Student: A tryptophan stands out on one strand of this site, with a phenylalanine close by. The target is a DUF4031 domain-containing protein, or perhaps one domain of it: MILIDPPLWPFRGRVWSHMVSDSSYEELHVFAARLGVPPRAFDRDHYDVPSELYQRAIDLGASPVGCQELLSRLTRAGLRRPKRRPTRPPGTAAMNPVPGT

The starting design is a helical minibinder of 84 residues: SKEELEEDIEEFEEFEEEMDELLAELNEEDRAEYEKLREELRESFKKLVKLAKRKNSPAVFWGMEGILKMYKDLIEEAKEKAAQ

A model of the two together, with the target as the first chain:
């Protein structure tokens, strides 16, 4: 299932949503192509979708959900790919890969 | 967590310092453009920090990851501009 959250992230004169699949990256890439979102908008586990395409995504079959539910479903599907956070610059060992660790 | 928030704030401040150096190398037109864009990121990041202090939500930290990614990308763009 394709899921999309409300456009809440302003940048470069636009406001952005996250779009994910709770099933596979292949489903997500196919849907993004149908929506007209370019491959460069893909960021590890989601597409950044401008608000101008939000309603069209819903019309094409994306389910609108809140950001917290979106993240929860992505994680449960095993598709969440958090960015690797560098710990402090050289000499520091601590790593923080996941929320709540 | 509080540690995650402190690390994200520190990373954002490091990007701010790096951008300061890059802005000094850009022409006036490009400097104005990148200053405006980083102000957008700063405003969004401040809102997320306020939310993270009120409730420890994974979605808020996911949003901060996105802002940090956008800033890193903006810095790489500015580096390419400065090298021209």
């Amino acid at each position: 299932m394709i899921l999309i959250d409300p456009p809440l992230w302003p940048f470069r004169g636009r406001v952005w949503s996250h779009m994910v699949s709770d099933s596979s990256y292949e489903e997500l890439h196919v849907f993004a192509a149908r929506l007209g979102v370019p491959p460069r908008a893909f960021d590890r586990d989601h597409y950044d979708v401008p608000s101008e395409l939000y309603q069209r995504a819903i019309d094409l079959g994306a389910s609108p959900v809140g950001c917290q539910e979106l993240l929860s479903r992505l994680t449960r599907a095993g598709l969440r790919r958090p960015k690797r956070r560098p710990t402090r610059p050289p000499g520091t060992a601590a790593m923080n890969p996941v929320p709540g660790t | 967590s509080k540690e995650e928030l402190e690390e994200d704030i520190e990373e954002f401040e490091e990007f701010e310092e790096e951008m300061d150096e890059l802005l000094a190398e850009l022409n006036e037109e490009d400097r104005a453009e990148y200053e405006k864009l980083r102000e957008e990121l700063r405003e969004s990041f401040k809102k997320l920090v306020k939310l993270a202090k009120r409730k420890n939500s994974p979605a808020v930290f996911w949003g901060m990851e996105g802002i940090l990614k956008m800033y890193k990308d903006l810095i790489e763009e500015a580096k390419e501009k400065a090298a021209q």

How do they meet?

Tutor: Those aromatics are the target's Trp9 and Phe11, and the binder reaches them through helices 2 and 3. Every structure and outcome here is computed, so even a believable effect on binding remains unmeasured. Each variant mutates the binder and is compared with the best design so far.

Student: What does E77L do?

Tutor: With E77L, the modelled interface deteriorates sharply. Glu77 on helix 3 forms a salt bridge with the target's Arg12, which leucine cannot do. That loss may be the cause, though the variant cannot be placed reliably on the target.

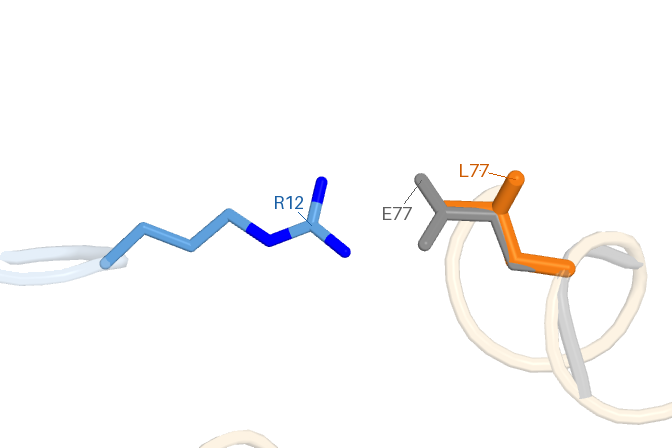
E77L is laid onto the earlier design's pose near target Arg12, with the old side chain gray, the new one orange and target residues blue. Throughout, dashed lines are the polar contacts of just the one model drawn; the discussion ignores those that don't recur across predictions.

Student: And M70W?

Tutor: M70W is far superior by the score and becomes the best design so far. On helix 3, methionine touches only the target's Phe11. Tryptophan adds target Trp9, Trp16 and Asp48, with a hydrogen bond to Asp48. Its broad ring probably fills this aromatic patch while its NH satisfies the acid.

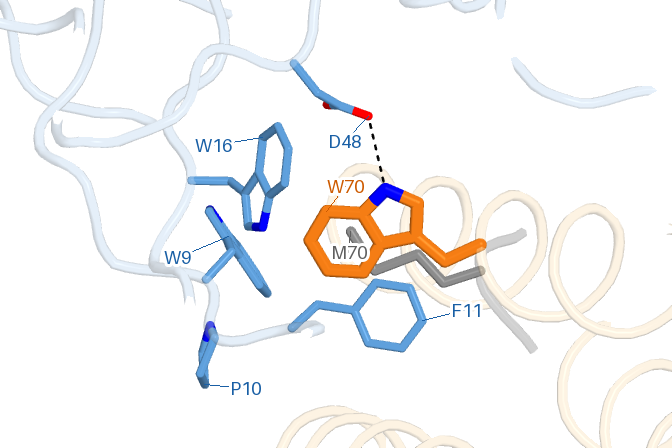
M70W is shown with target Trp9, Phe11, Trp16 and Asp48.

Student: What about E40S, on helix 2?

Tutor: E40S leaves the score about level and is not kept. Glutamate rests against target Phe11 and hydrogen-bonds to the backbone of target Arg12, whereas serine only grazes the target's Pro10 and Phe11. That hydrogen bond seems dispensable.

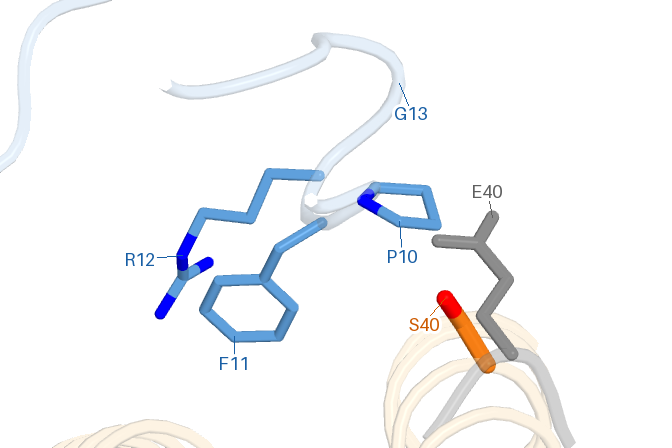
E40S is shown with target Pro10, Phe11 and Arg12.

Student: How does D8E fare?

Tutor: By the model, D8E is about as likely to bind, so Asp8 stays. The aspartate on helix 1 has no lasting contact here, while the longer glutamate forms a salt bridge with target Arg84. Perhaps competition from water leaves that pairing little value.

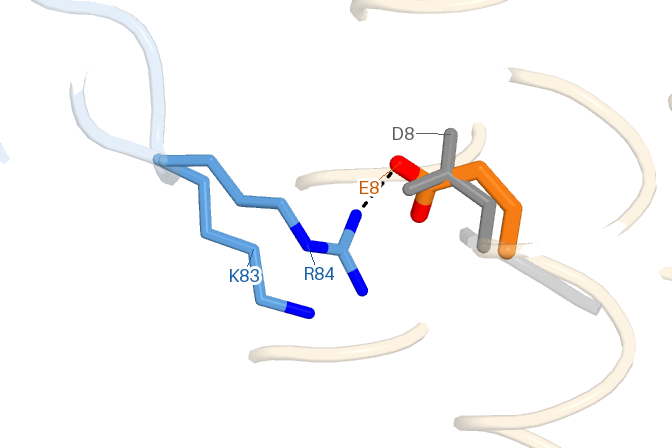
D8E appears beside target Lys83 and Arg84.

Student: What happens with W70Y?

Tutor: W70Y is far inferior by the score. Tyrosine retains the target's Phe11 but loses its Trp9, Trp16 and Asp48, hydrogen bond included. A single ring with a hydroxyl apparently cannot match tryptophan's shape.

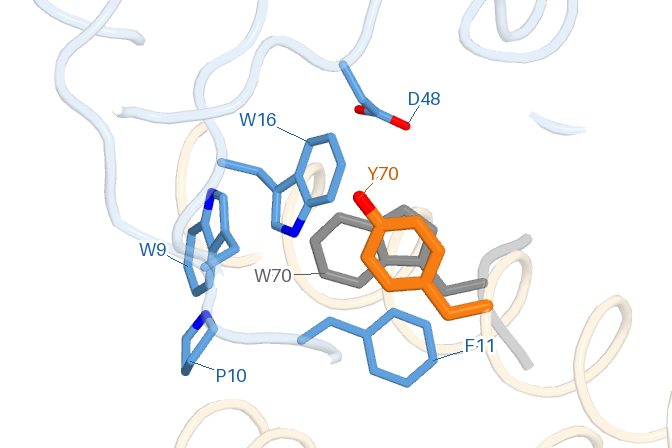
W70Y is shown with target Trp9, Phe11, Trp16 and Asp48.

Student: And A59V, on helix 3?

Tutor: The modelled interface improves with A59V, which is carried forward. Alanine touches target Gln68, and the branched valine also reaches target Cys67, plausibly giving a closer fit. Elsewhere, binder Glu7 gains a salt bridge with target Arg84, and binder Lys69 a hydrogen bond to the backbone of target Arg40, so the benefit may not all be local.

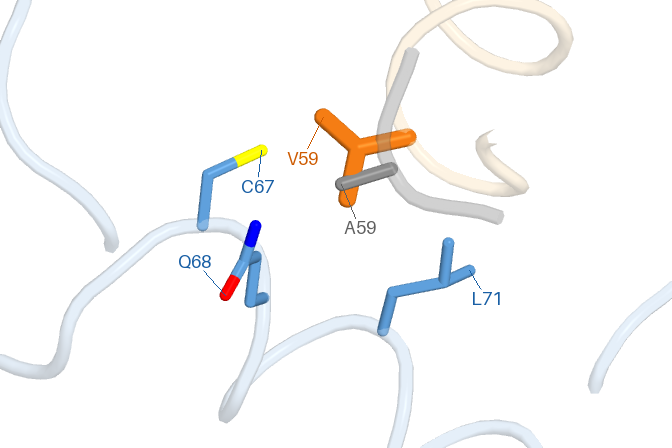
A59V appears with target Cys67, Gln68 and Leu71.

Student: What does E40F give?

Tutor: E40F makes binding much less likely, by the model. Phenylalanine cannot supply glutamate's hydrogen bond to the target's Arg12 backbone, but serine loses that harmlessly, so bulk is the likelier problem. Without a dependable pose, this remains a guess.

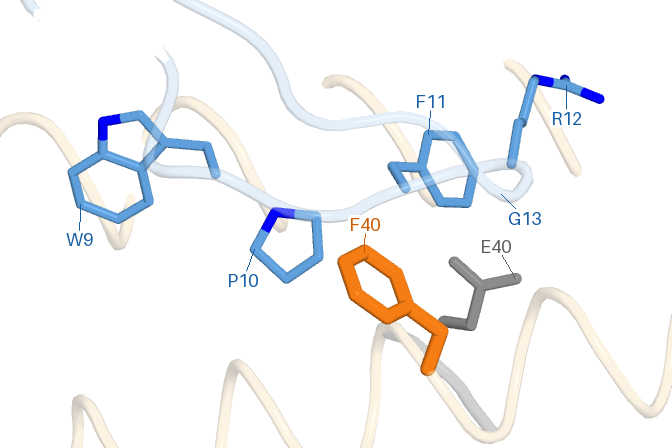
E40F is laid onto the earlier design's pose near target Pro10, Phe11 and Arg12.

Student: What about W62F+W70M?

Tutor: The modelled interface deteriorates with W62F+W70M, and neither is kept. On helix 3, Phe62 loses the target's Val20 but holds its His18, His46, Cys67, Leu70, Leu71 and Arg80. Met70 keeps the target's Phe11 and Trp16 while giving up its Trp9 and Asp48. The earlier variants at binder position 70 make that mutation the stronger suspect.

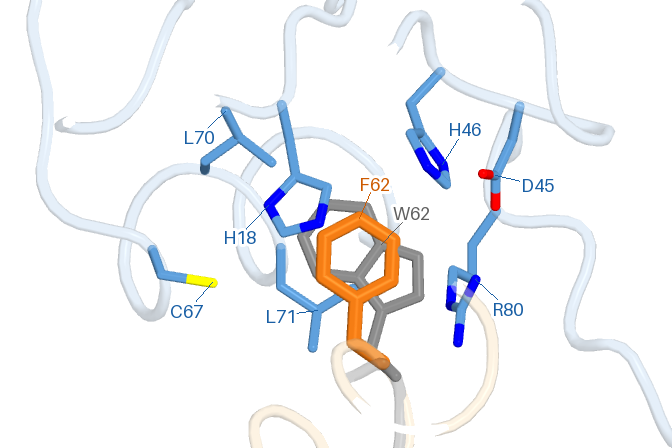
W62F is shown with target His18, His46, Cys67, Leu70 and Leu71.

Student: And S44T+W62F?

Tutor: S44T+W62F is superior by the score, and both join the best design so far. On helix 2, Ser44 merely brushes target Pro10, while threonine, with its extra methyl, sits against target Trp9. Phe62 again keeps all of tryptophan's partners except target Val20. Neither mutation appears alone, so the credit cannot be divided.

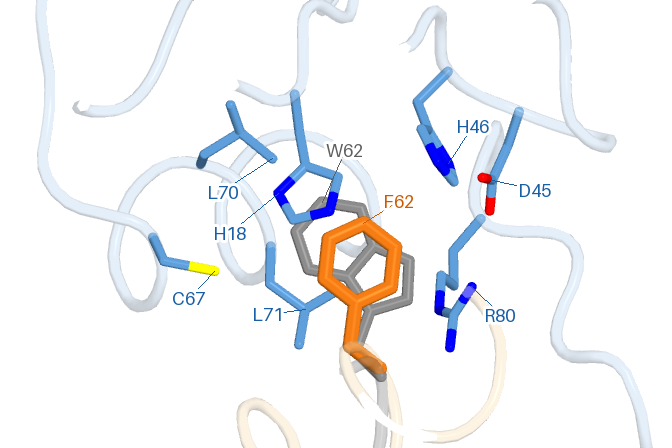
W62F appears among target His18, His46, Leu70, Leu71 and Arg80.

Student: How does F62R do?

Tutor: F62R scores much the same, and Phe62 stays. Arginine keeps only the target's His18 and Leu71 as packing partners and forms a salt bridge with its Asp45, while lying near its positive Arg80. The new pairing may offset both lost packing and repulsion.

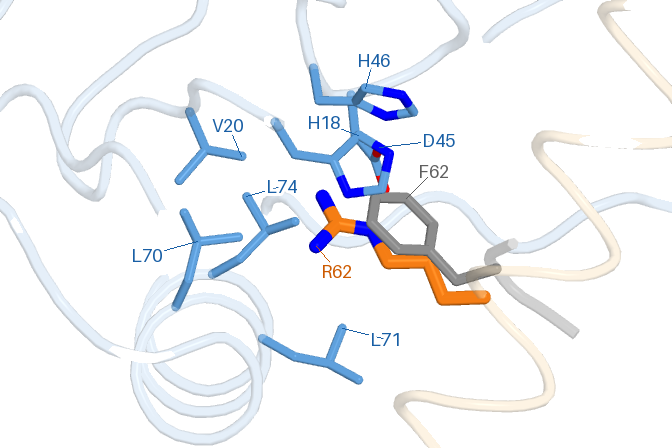
F62R is shown with target His18, Asp45 and Leu71.

Student: What about E40W?

Tutor: E40W is inferior by the score. Tryptophan lies against the target's Pro10 and Phe11 instead of bonding to its Arg12 backbone. Meanwhile, binder Leu37 loses target Phe11, binder Thr44 loses target Trp9, and binder Trp70 stops packing against target Asp48. The large ring seems to disturb the surrounding fit.

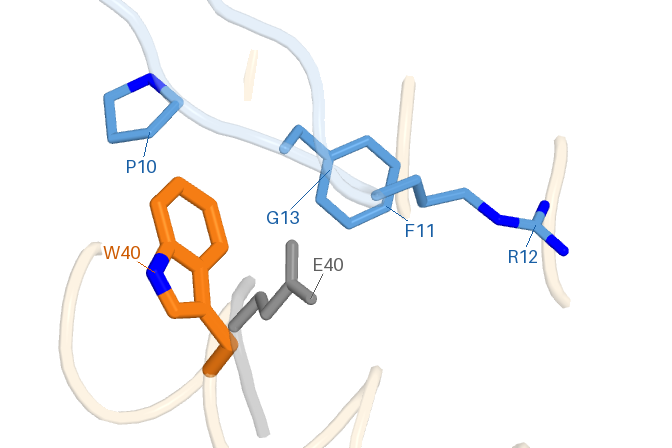
E40W appears beside target Pro10, Phe11 and Arg12.

Student: And E65W?

Tutor: The modelled interface deteriorates badly with E65W. Glu65 on helix 3 forms salt bridges with the target's Arg44 and Arg80 and hydrogen-bonds to its Lys83 backbone. Tryptophan only leans on target Arg44, Pro82 and Lys83, probably a poor substitute for an acid in this basic cluster.

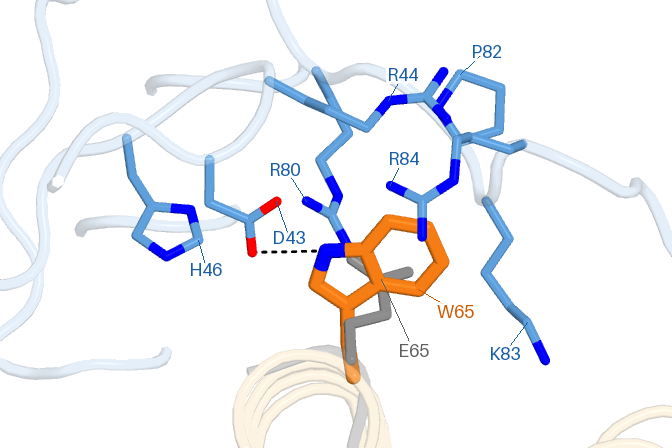
E65W is shown with target Arg44, Arg80, Pro82 and Lys83.

Student: What comes of L37A+W70M?

Tutor: L37A+W70M is far less likely to bind, by the model. Shortening Leu37 on helix 2 keeps target Arg12 but loses target Phe11, and Met70 again forfeits the target's Trp9 and Asp48. New contacts, including a salt bridge from binder Glu33 to target Arg12, do not compensate. Thinner cover of the aromatic patch is a plausible cause, and either mutation may contribute.

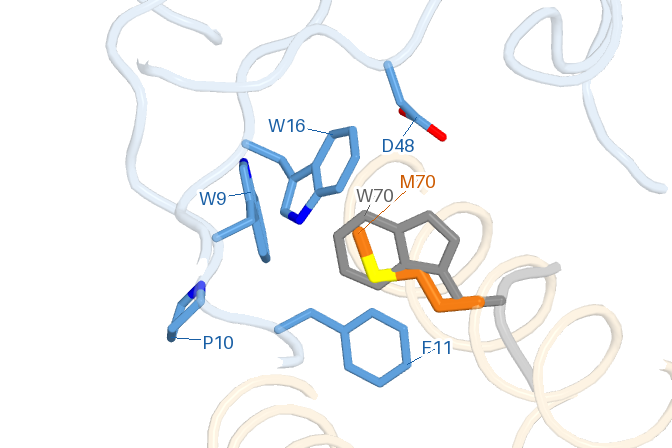
W70M appears with target Trp9, Phe11, Trp16 and Asp48.

Student: And L37W+K69W?

Tutor: With L37W+K69W the modelled interface holds about steady, and neither is adopted. Trp37 keeps target Arg12 but loses target Phe11. On helix 3, Trp69 stays against the target's Asp43 and trades the hydrogen bond to its Arg40 backbone for contact with its Arg44. Binder Asp73 gains a salt bridge with target Arg40, so gains and losses may cancel.

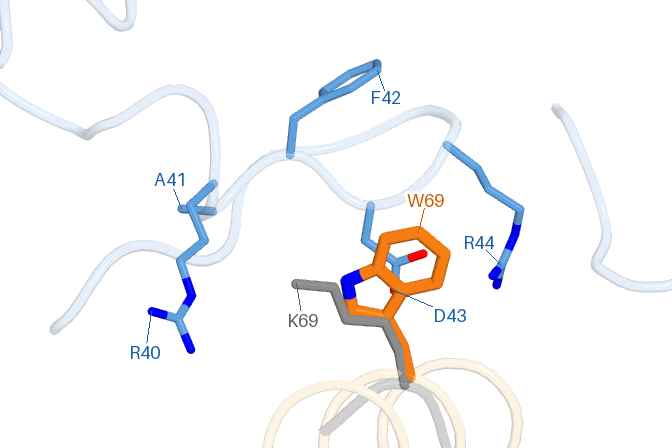
K69W is shown with target Arg40, Asp43 and Arg44.

Student: What does E3R do?

Tutor: E3R makes no real difference to the score and is left behind. Neither side chain, at the start of helix 1, stays in contact with the target, which likely explains why the charge hardly matters.

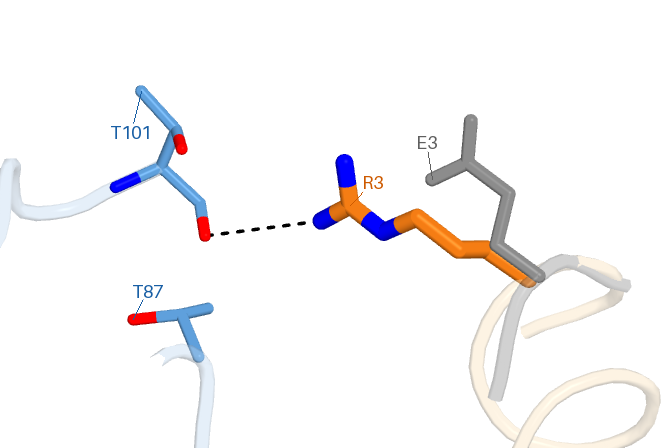
E3R is shown with target Thr87 and Thr101.

Student: How about T44I+E65Y?

Tutor: T44I+E65Y is greatly inferior by the score, and no trustworthy pose emerges to explain it. Tyrosine lacks the charge that pairs Glu65 with the target's Arg44 and Arg80, echoing E65W, but isoleucine might also fit less well than threonine against target Trp9.

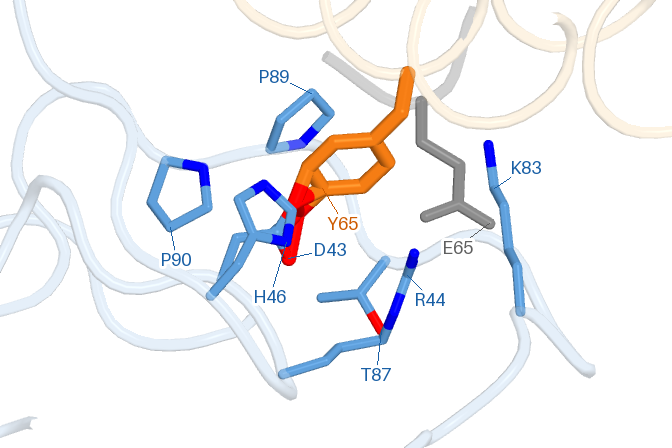
E65Y appears with target Asp43, Arg44, His46 and Lys83.

Student: And V59W?

Tutor: V59W is about equally likely to bind, by the model, so Val59 stays. Tryptophan keeps the target's Cys67 and Gln68 and also reaches its Trp9. There seems to be room, but the contacts do not explain why the added reach earns nothing.

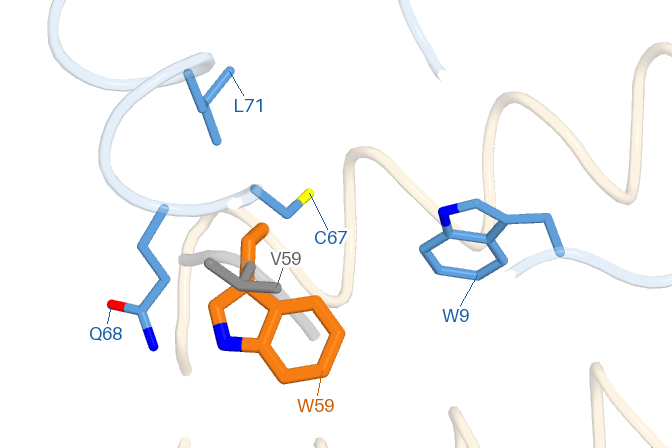
V59W is shown with target Trp9, Cys67 and Gln68.

Student: Which design is best overall?

Tutor: The one carrying S44T+A59V+W62F+M70W, which is far superior to the start by the score and has a confidently predicted interface: SKEELEEDIEEFEEFEEEMDELLAELNEEDRAEYEKLREELRETFKKLVKLAKRKNSPVVFFGMEGILKWYKDLIEEAKEKAAQ

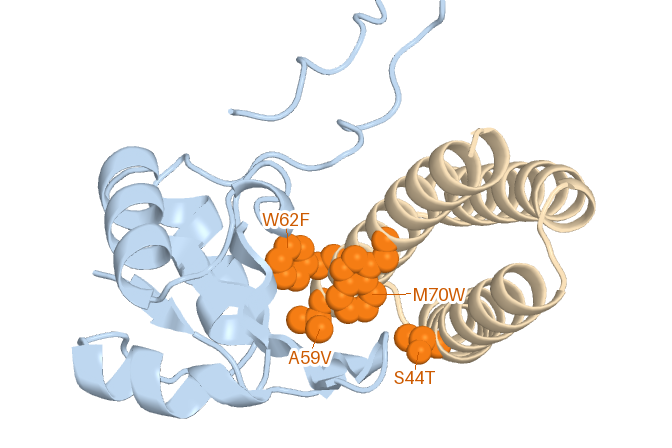
The whole final complex shows the target in pale blue and the binder in pale orange, with side chains that differ from the start as orange spheres.

Student: So what does this target want from a binder?

Tutor: The predictions favor tryptophan at binder position 70, nestled among the target's Trp9, Phe11 and Trp16 and bonded to its Asp48. They also favor acids on the same helix: Glu65 facing target Arg44 and Arg80, and Glu77 facing target Arg12.

Around these, they favor valine at binder position 59, though tryptophan is tolerated, and Thr44 together with Phe62, where arginine does about as well. They disfavor methionine or tyrosine at 70, uncharged hydrophobic replacements for those two acids, and large aromatics at 40, where glutamate or a small serine fits.